Interviewer: How does a nanobody grip a largely helical surface where acidic, basic and aromatic side chains sit side by side? That is the problem posed by this Lactococcus RelE/ParE family toxin, from a type II toxin-antitoxin system.

The target sequence is: MNNVRLSTKAARDLERLRDFLYYQTRSRQVLRKFDREFENAKDSISKNPSGYPLLEHNKKIRKKYQWKYWYFFIDYSDEVVIQRIFHESENWLNNLE

The starting nanobody is: QVQLQESGGGLVQPGGSLRLSCAASGFSMNIYLTSWVRQAPGEGREWVSDIGLIFGSQFYADSVKGRFTIARDNVKNTLYLLMDSLKSDDTAVYYCARGNNFFTPFLGEFTHWGQGTQVTVSS

In silico complex, binder last:
């Protein structure tokens, strides 16, 4: 199991996405689904980070799709860091570092 | 018209404390994310802190974590930054800045800025 943490940008992404999801749905049940899927995404990345595709334009960043969201992460030697999180409908390519 | 007015800066000794305020008009801080950003002399702008719109999670730059506290008063439409354990490296003009939407803005995405308030930390 690899240690997985969020970058400051990813943590802000998570809050932004939870804010917007609640604004759209007004549902705490949907927020709980989001939170569970976020934990599932982290667990999957922790178990097999090299199992996810690298970006064509940046061979250090891997991407994982989990329930409507993309998780962009880098697999460092001693930890895995989620760099950004975007909803599938966002223009994330222009907003990656 | 959108306006942001910072106040509360000043001269303080290392280890001291200051409380900054940012009063907003022309928009609601519970709709548009408003952030603290600082600029030291001769340096680029550095994002410092913001607070989530709905759930109020607090975010800080690594350089200020554990020393600064952000708060928002939606009734007064005012953002606060309590700065404790100030260091000489905290010397900067402090701005509040707003983006266009719900998205957490990065420095290149801020569209509205206050005039800034000077914080000087010297012995």
């Amino acid at each position: 199991m690899n240690n997985v943490r969020l970058s400051t940008k990813a943590a802000r992404d998570l809050e932004r996405l939870r804010d917007f999801l609640y604004y759209q749905t007004r549902s705490r049940q949907v927020l709980r689904k989001f939170d569970r899927e976020f934990e599932n995404a982290k667990d999957s990345i922790s178990k097999n980070p090299s199992g996810y595709p690298l970006l064509e334009h940046n061979k250090k960043i891997r991407k994982k799709y989990q329930w409507k969201y993309w998780y962009f992460f880098i697999d460092y030697s001693d930890e895995v860091v989620i760099q950004r999180i975007f909803h599938e409908s966002e223009n994330w390519l222009n907003n990656l570092e | 018209q959108v306006q942001l007015q910072e106040s509360g800066g000043g001269l303080v000794q290392p280890g001291g404390s200051l409380r900054l305020s940012c009063a907003a008009s022309g928009f609601s801080m519970n709709i548009y994310l408003t952030s603290w950003v600082r600029q030291a002399p001769g340096e680029g702008r550095e994002w410092v802190s913001d607070i989530g719109l709905i759930f109020g999670s607090q975010f800080y730059a690594d350089s200020v974590k554990g020393r600064f506290t952000i708060a928002r008063d939606n009734v007064k439409n005012t953002l606060y930054l309590l700065m404790d354990s100030l260091k000489s490296d905290d010397t900067a003009v402090y701005y509040c800045a707003r983006g266009n939407n719900f998205f957490t803005p990065f420095l290149g995405e801020f569209t509205h800025w206050g005039q800034g308030t000077q914080v000087t930390v010297s012995s």

Designer: Every structure and every verdict on binding here comes from prediction, not measurement. Numbering is sequential along each chain, with no antibody scheme. At the start, the binder's CDR2 loop lies along the target from Ala11 to Tyr22, while its CDR3 reaches target Tyr23. Each design is compared with the best so far, the template.

Interviewer: Would Ser57Arg/Phe106Ala hurt how this binder sticks?

Designer: No, it should help, and this becomes the template. In CDR2, Arg57 loses serine's side-chain hydrogen bond to target Glu15 but keeps the backbone bond and packing. In CDR3, Ala106 gives up faint contacts with target Arg12, Asp13 and Arg84. Either positive charge near the glutamate or reduced loop bulk might help.

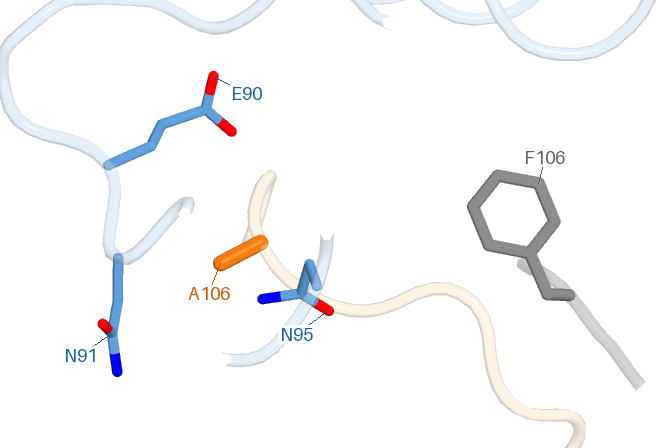
Phe106Ala near target Glu90 and Asn95, with the old binder laid onto the new pose, the old side chain gray, the new orange and target residues blue. Throughout, dashed lines are the polar contacts of just the one model drawn; the text counts only contacts that most of the models share.

Interviewer: Does Phe55Asp/Phe102Tyr improve on that template?

Designer: No, predicted binding declines sharply. Binder Phe55 rests against target Asp19, Tyr22 and Leu31, and binder Phe102 against target Phe20 and Tyr23. The variant has no reliable placement, but an aspartate would plausibly sacrifice hydrophobic contact and repel Asp19.

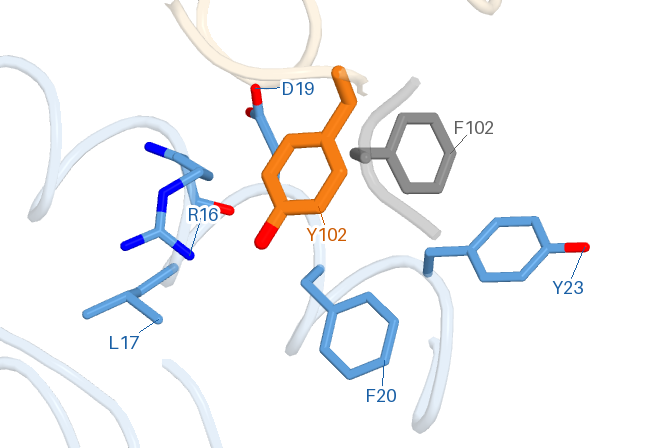
Phe102Tyr, overlaid on the earlier pose, near target Phe20 and Tyr23.

Interviewer: Is Arg57Ala/Pro105Trp a stronger binder than the template?

Designer: No, it is predicted to be far weaker, with no dependable pose. Alanine removes the side chain lying against target Glu15. Binder Pro105 has no steady contact here, so tryptophan might instead crowd or reshape CDR3.

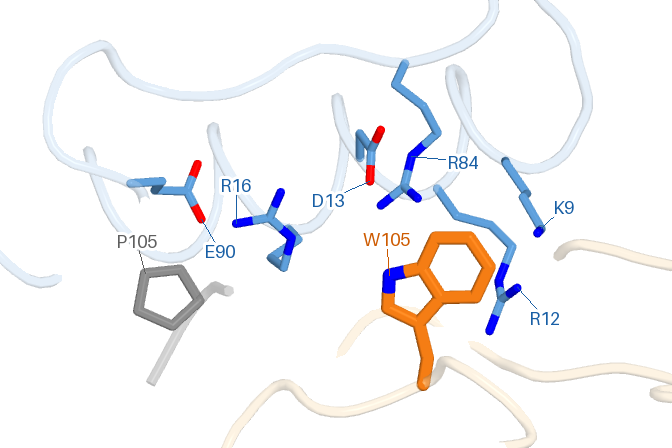
Pro105Trp, overlaid on the earlier pose, near target Arg12, Asp13 and Arg16.

Interviewer: Does binding survive Gly52Asn/Leu53Tyr/Phe102Leu/Gly108Lys intact?

Designer: No, it is expected to weaken greatly. In the template, Gly52 grazes target Glu15 and Asp19, Leu53 makes a backbone hydrogen bond to that aspartate, Phe102 meets the target's aromatic rings, and Gly108 has no lasting partner. Larger residues may crowd CDR2, though the new contacts are uncertain.

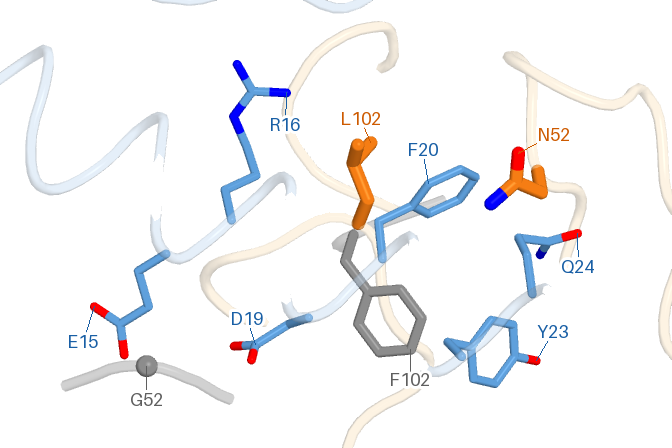
Phe102Leu and Gly52Asn with target Glu15, Asp19, Phe20 and Tyr23.

Interviewer: Would you call Ile54Tyr/Phe55Thr/Phe102Leu/Ala106Gly stronger or weaker?

Designer: Much weaker, by prediction, and it cannot be placed with confidence. Binder Ile54 and Phe55 together cover target Asp19, Tyr22, Tyr23 and Leu31. Threonine probably covers less of that patch, while Leu102 removes a ring beside target Phe20. Binder Ala106 has no steady contact to lose.

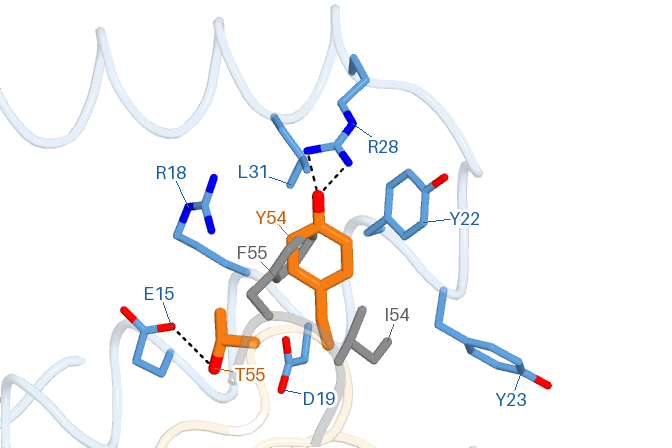
Ile54Tyr and Phe55Thr with target Asp19, Tyr22, Tyr23 and Leu31.

Interviewer: True or false: Phe55Val/Phe59Arg weakens binding.

Designer: True, and the predicted loss is large. Valine may be too short to replace the ring against target Tyr22 and Leu31. Binder Phe59 lies over target Ala11, Arg12 and Glu15, where arginine could face a like charge. Without a trustworthy pose, both explanations are inferences.

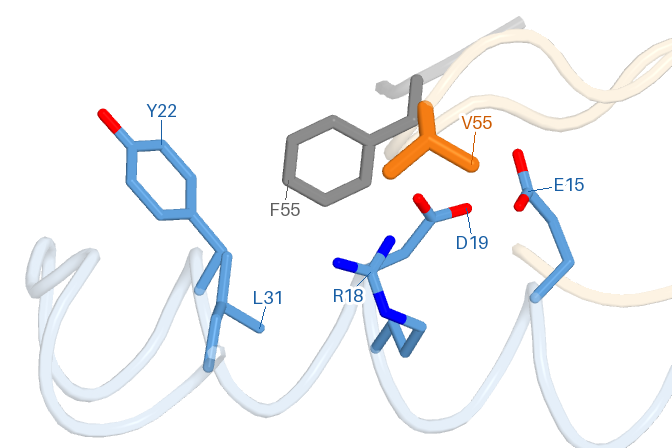
Phe55Val, overlaid on the earlier pose, near target Tyr22 and Leu31.

Interviewer: Would Met29Phe/Leu53Ala/Ile54Phe hurt binding?

Designer: Yes, it's predicted to hurt badly, leaving no clear binding mode. Binder Leu53 and Ile54 both make backbone hydrogen bonds to target Asp19, and changing their sizes together might disturb that arrangement. Met29, in CDR1, makes no regular contact. The blame cannot be divided among them.

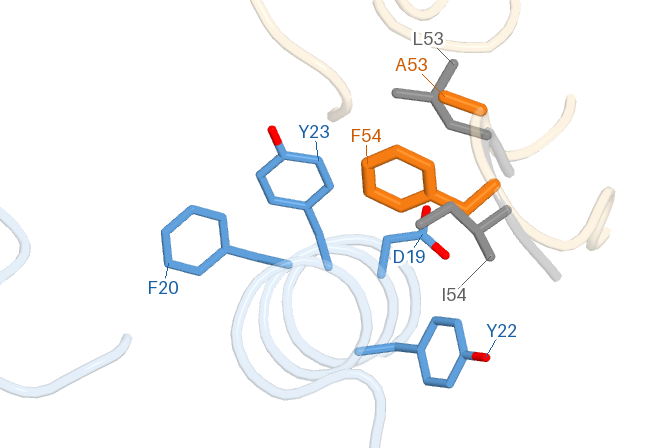
Ile54Phe and Leu53Ala, overlaid on the earlier pose, near target Asp19, Tyr22 and Tyr23.

Interviewer: Does Ile54Phe/Gly99Arg/Phe103Pro improve on the template?

Designer: Yes, modelled binding improves greatly, and all three substitutions carry forward. Phe54 keeps isoleucine's contacts with target Asp19, Tyr22 and Tyr23, so that ring can be accommodated. Pro103 only brushes Tyr23, where phenylalanine packed, but binder Pro105 now reaches target Phe20 and His87, suggesting a better-seated CDR3. Binder Leu53 also settles against Asp19, while framework Trp47 leaves target Thr8. Arg99, replacing a glycine without contacts, brings a like charge near target Arg12, which doesn't explain a gain.

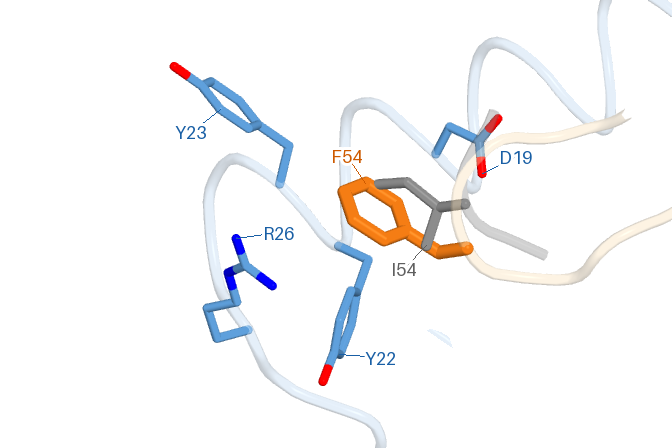
Ile54Phe with target Asp19, Tyr22 and Tyr23.

Interviewer: Is Gly52Asn/Phe54Met/Phe59Asn/Pro105Asn stronger than this template?

Designer: No, far weaker in the prediction, with its position unresolved. CDR2 loses the rings facing the target's tyrosines and Arg12, and gains bulk at Gly52. CDR3 loses the proline against target Phe20, His87 and Glu90. Polar asparagines probably replace such packing poorly.

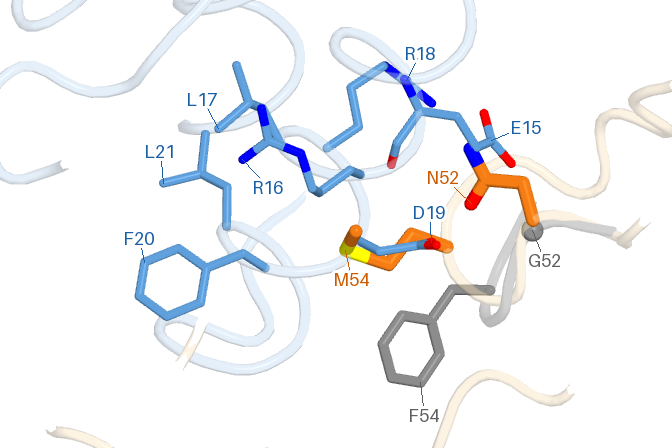
Phe54Met and Gly52Asn, overlaid on the earlier pose, near target Glu15, Asp19 and Phe20.

Interviewer: Does binding survive Phe54Arg/Gly56His intact?

Designer: No, computed binding falls steeply, and no convincing pose emerges. Arginine puts a flexible, charged chain where a ring meets target Tyr22 and Tyr23. Binder Gly56 makes a backbone hydrogen bond to target Glu15, and histidine might strain the loop there.

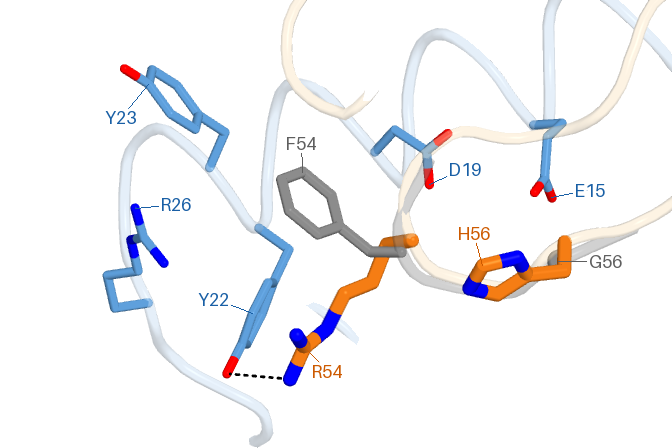
Phe54Arg and Gly56His with target Glu15, Tyr22 and Tyr23.

Interviewer: Would Asp50Trp/Pro105His be stronger or weaker?

Designer: Far weaker, as modelled. Tryptophan cannot keep binder Asp50's salt bridge to target Arg12, and histidine may fit poorly in proline's place beside target Phe20 and His87. The variant's own contacts are too uncertain to read.

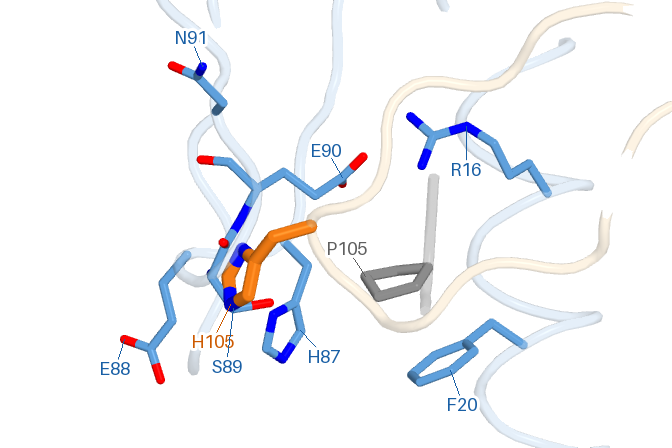
Pro105His, overlaid on the earlier pose, near target Phe20, His87 and Glu90.

Interviewer: True or false: Gly56Gln/Pro103Thr makes a weaker binder.

Designer: True, it is predicted to be weaker. Gln56 retains the backbone bond to target Glu15, while Thr103 loses proline's light touch on target Phe20 and Tyr23. Those small changes explain little; glycine's freedom or proline's rigidity may matter for loop shape.

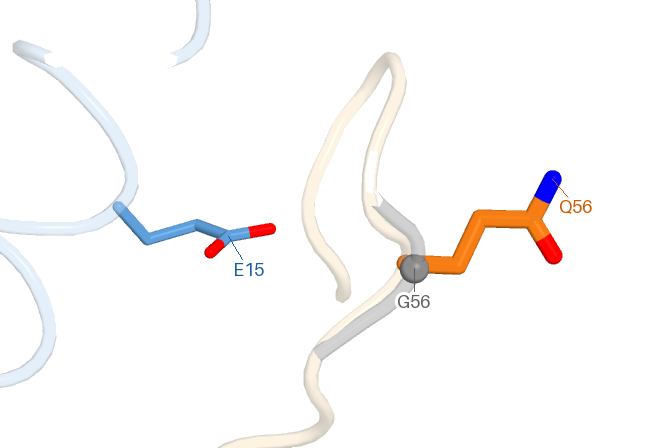
Gly56Gln beside target Glu15.

Interviewer: Would Phe102Gly/Pro105Ile hurt?

Designer: No, it should actually help, and it becomes the template. Gly102 abandons the ring's contacts with target Asp19, Phe20 and Tyr23, but binder Pro103 now lies against Tyr23. Ile105 keeps the backbone bond to target Arg16 and packing with Phe20 and His87. Binder Leu107 gains a backbone bond to target Glu90, and Trp47 regains target Thr8. A more flexible CDR3 may settle better.

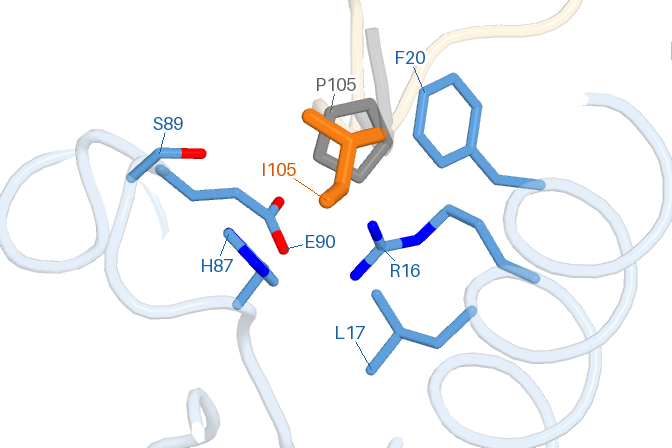
Pro105Ile with target Arg16, Phe20 and His87.

Interviewer: Does Pro103Met/Ile105Ala/Leu107Tyr bring improved binding?

Designer: No, predicted binding declines a great deal. Met103 adds target Phe20 to its Tyr23 contact, but Ala105 loses target Arg16, Phe20 and His87, merely skimming Glu90. Tyr107 trades target Arg16 and Glu90 for Phe86 and Asn95. The added packing apparently cannot make up for those losses.

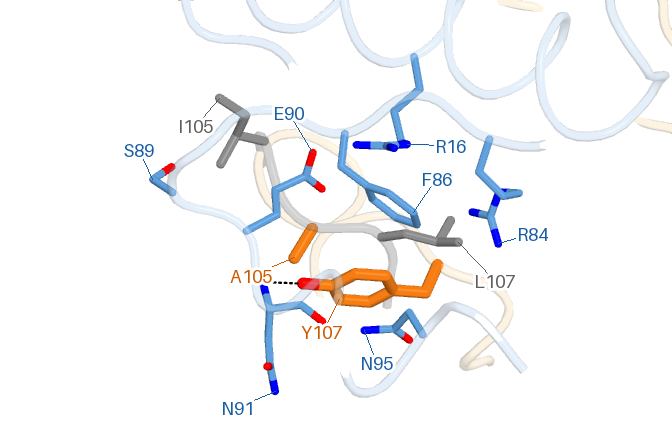
Leu107Tyr and Ile105Ala with target Arg16, Phe86, Glu90 and Asn95.

Interviewer: Is Leu53Ala/Phe55Thr/Ile105Leu stronger than the template?

Designer: No, it is expected to be much weaker, without a settled pose. The CDR2 substitutions shrink side chains covering target Asp19, Arg18, Tyr22 and Leu31. That seems a likelier cause than exchanging isoleucine for its isomer beside target Phe20, though nothing is isolated.

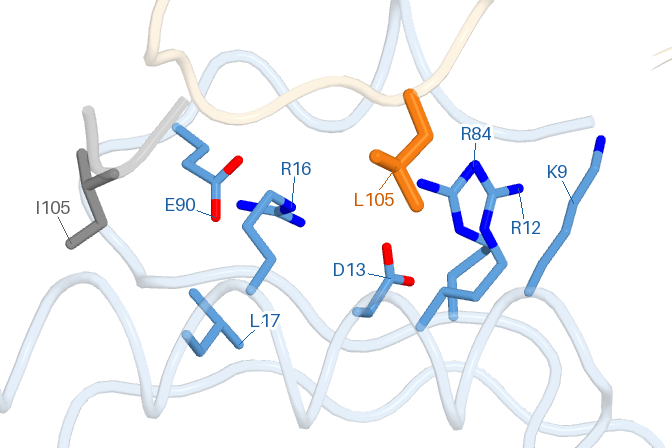
Ile105Leu, overlaid on the earlier pose, near target Arg12, Arg16 and Glu90.

Interviewer: Does binding survive Asp50Glu/Arg57Ser/Ile105Leu/Ala106Gly intact?

Designer: Yes, and it is predicted to improve, giving a new template. Glu50 keeps the salt bridge to target Arg12 and adds packing, plausibly through its extra methylene. Ser57 restores a side-chain hydrogen bond to target Glu15. Leu105 loses the backbone bond to target Arg16 but contacts Glu90 as well as Phe20 and His87. Gly106, where alanine hardly touched, takes over the Glu90 backbone bond from binder Leu107, which now meets target Phe86. No one substitution can take the credit.

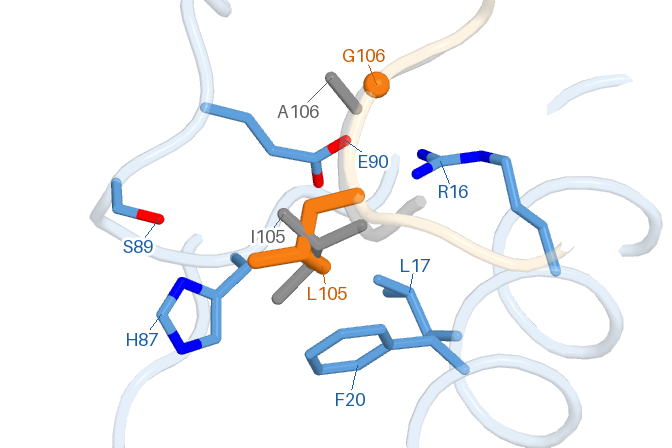
Ile105Leu and Ala106Gly with target Phe20, His87 and Glu90.

Interviewer: Would you call Leu53Ala/Ser57Arg stronger or weaker?

Designer: Far weaker, by prediction. Both backbone bonds persist, but Ala53 stops packing against target Asp19, and Arg57 loses serine's bond to target Glu15. Binder Leu105 also leaves target Phe20 and His87, while Pro103 shifts from target Tyr23 to Phe20 and binder Ile31 and Leu33 gain contacts. Since earlier templates tolerate Arg57, I suspect the alanine more.

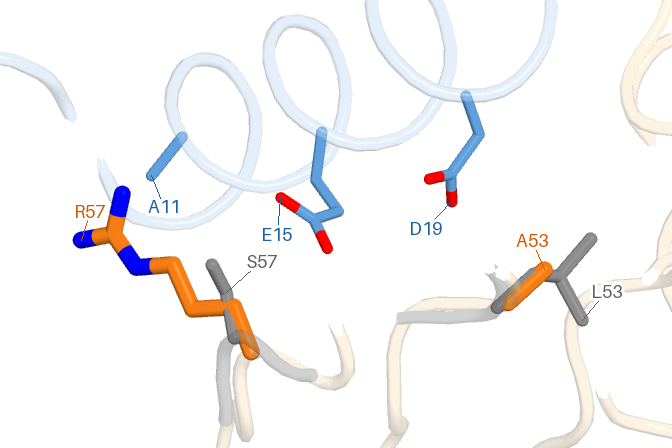
Ser57Arg and Leu53Ala with target Ala11, Glu15 and Asp19.

Interviewer: True or false: Phe55Tyr/Gly56Asn/Phe59Tyr/Pro103Ala weakens binding.

Designer: True, modelled binding drops heavily, and the placement is unreliable. Added hydroxyls may suit neither binder Phe55's site beside target Leu31 nor Phe59's beside target Ala11. Replacing the glycine bonded to target Glu15 and the proline against target Asp19 and Tyr23 could also reshape both loops.

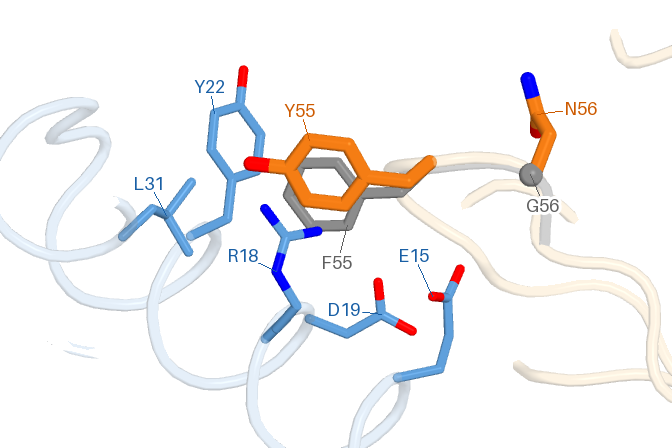
Phe55Tyr and Gly56Asn, overlaid on the earlier pose, near target Glu15, Tyr22 and Leu31.

Interviewer: Which design ranks best overall?

Designer: The one carrying Asp50Glu/Ile54Phe/Gly99Arg/Phe102Gly/Phe103Pro/Pro105Leu/Phe106Gly relative to the start. It is predicted to bind far better than the starting nanobody, with a confidently modelled interface.

Its sequence is: QVQLQESGGGLVQPGGSLRLSCAASGFSMNIYLTSWVRQAPGEGREWVSEIGLFFGSQFYADSVKGRFTIARDNVKNTLYLLMDSLKSDDTAVYYCARRNNGPTLGLGEFTHWGQGTQVTVSS

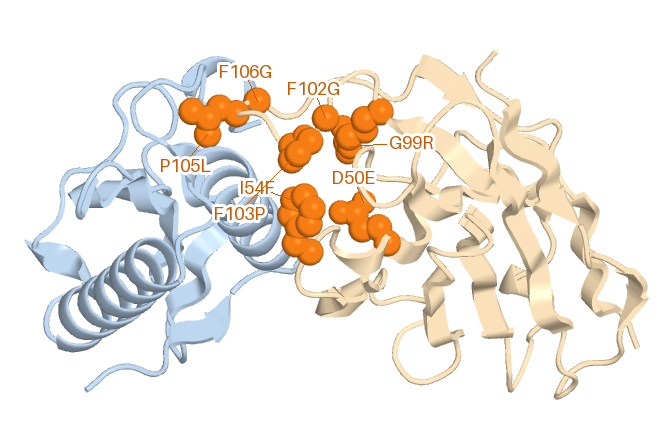
The whole final complex, with the target pale blue, the binder pale orange and side chains that differ from the start as orange spheres.

Interviewer: What does this target want from a binder?

Designer: The predictions favor a CDR2 that combines hydrogen bonds with hydrophobic cover. Acidic Glu50 pairs with target Arg12, flanked by binder Trp47 and Phe59. Gly56 and Ser57 bond to target Glu15, though arginine is also tolerated at 57. Leu53, Phe54 and Phe55 cover the target patch around Asp19, Tyr22, Tyr23 and Leu31.

In CDR3, they favor proline at 103 against target Tyr23, a sizeable aliphatic residue at 105 against target Phe20 and His87, a small residue at 106 near target Glu90, and leucine at 107 beside target Arg16 and Phe86. A ring at 102 appears dispensable.

Because the substitutions come in groups, each preference is an inference. With that caution, the predictions argue against removing the binder's acid at 50, replacing Leu53, Phe55 or Phe59, enlarging Gly52 or Gly56, or making position 105 tiny, polar or aromatic.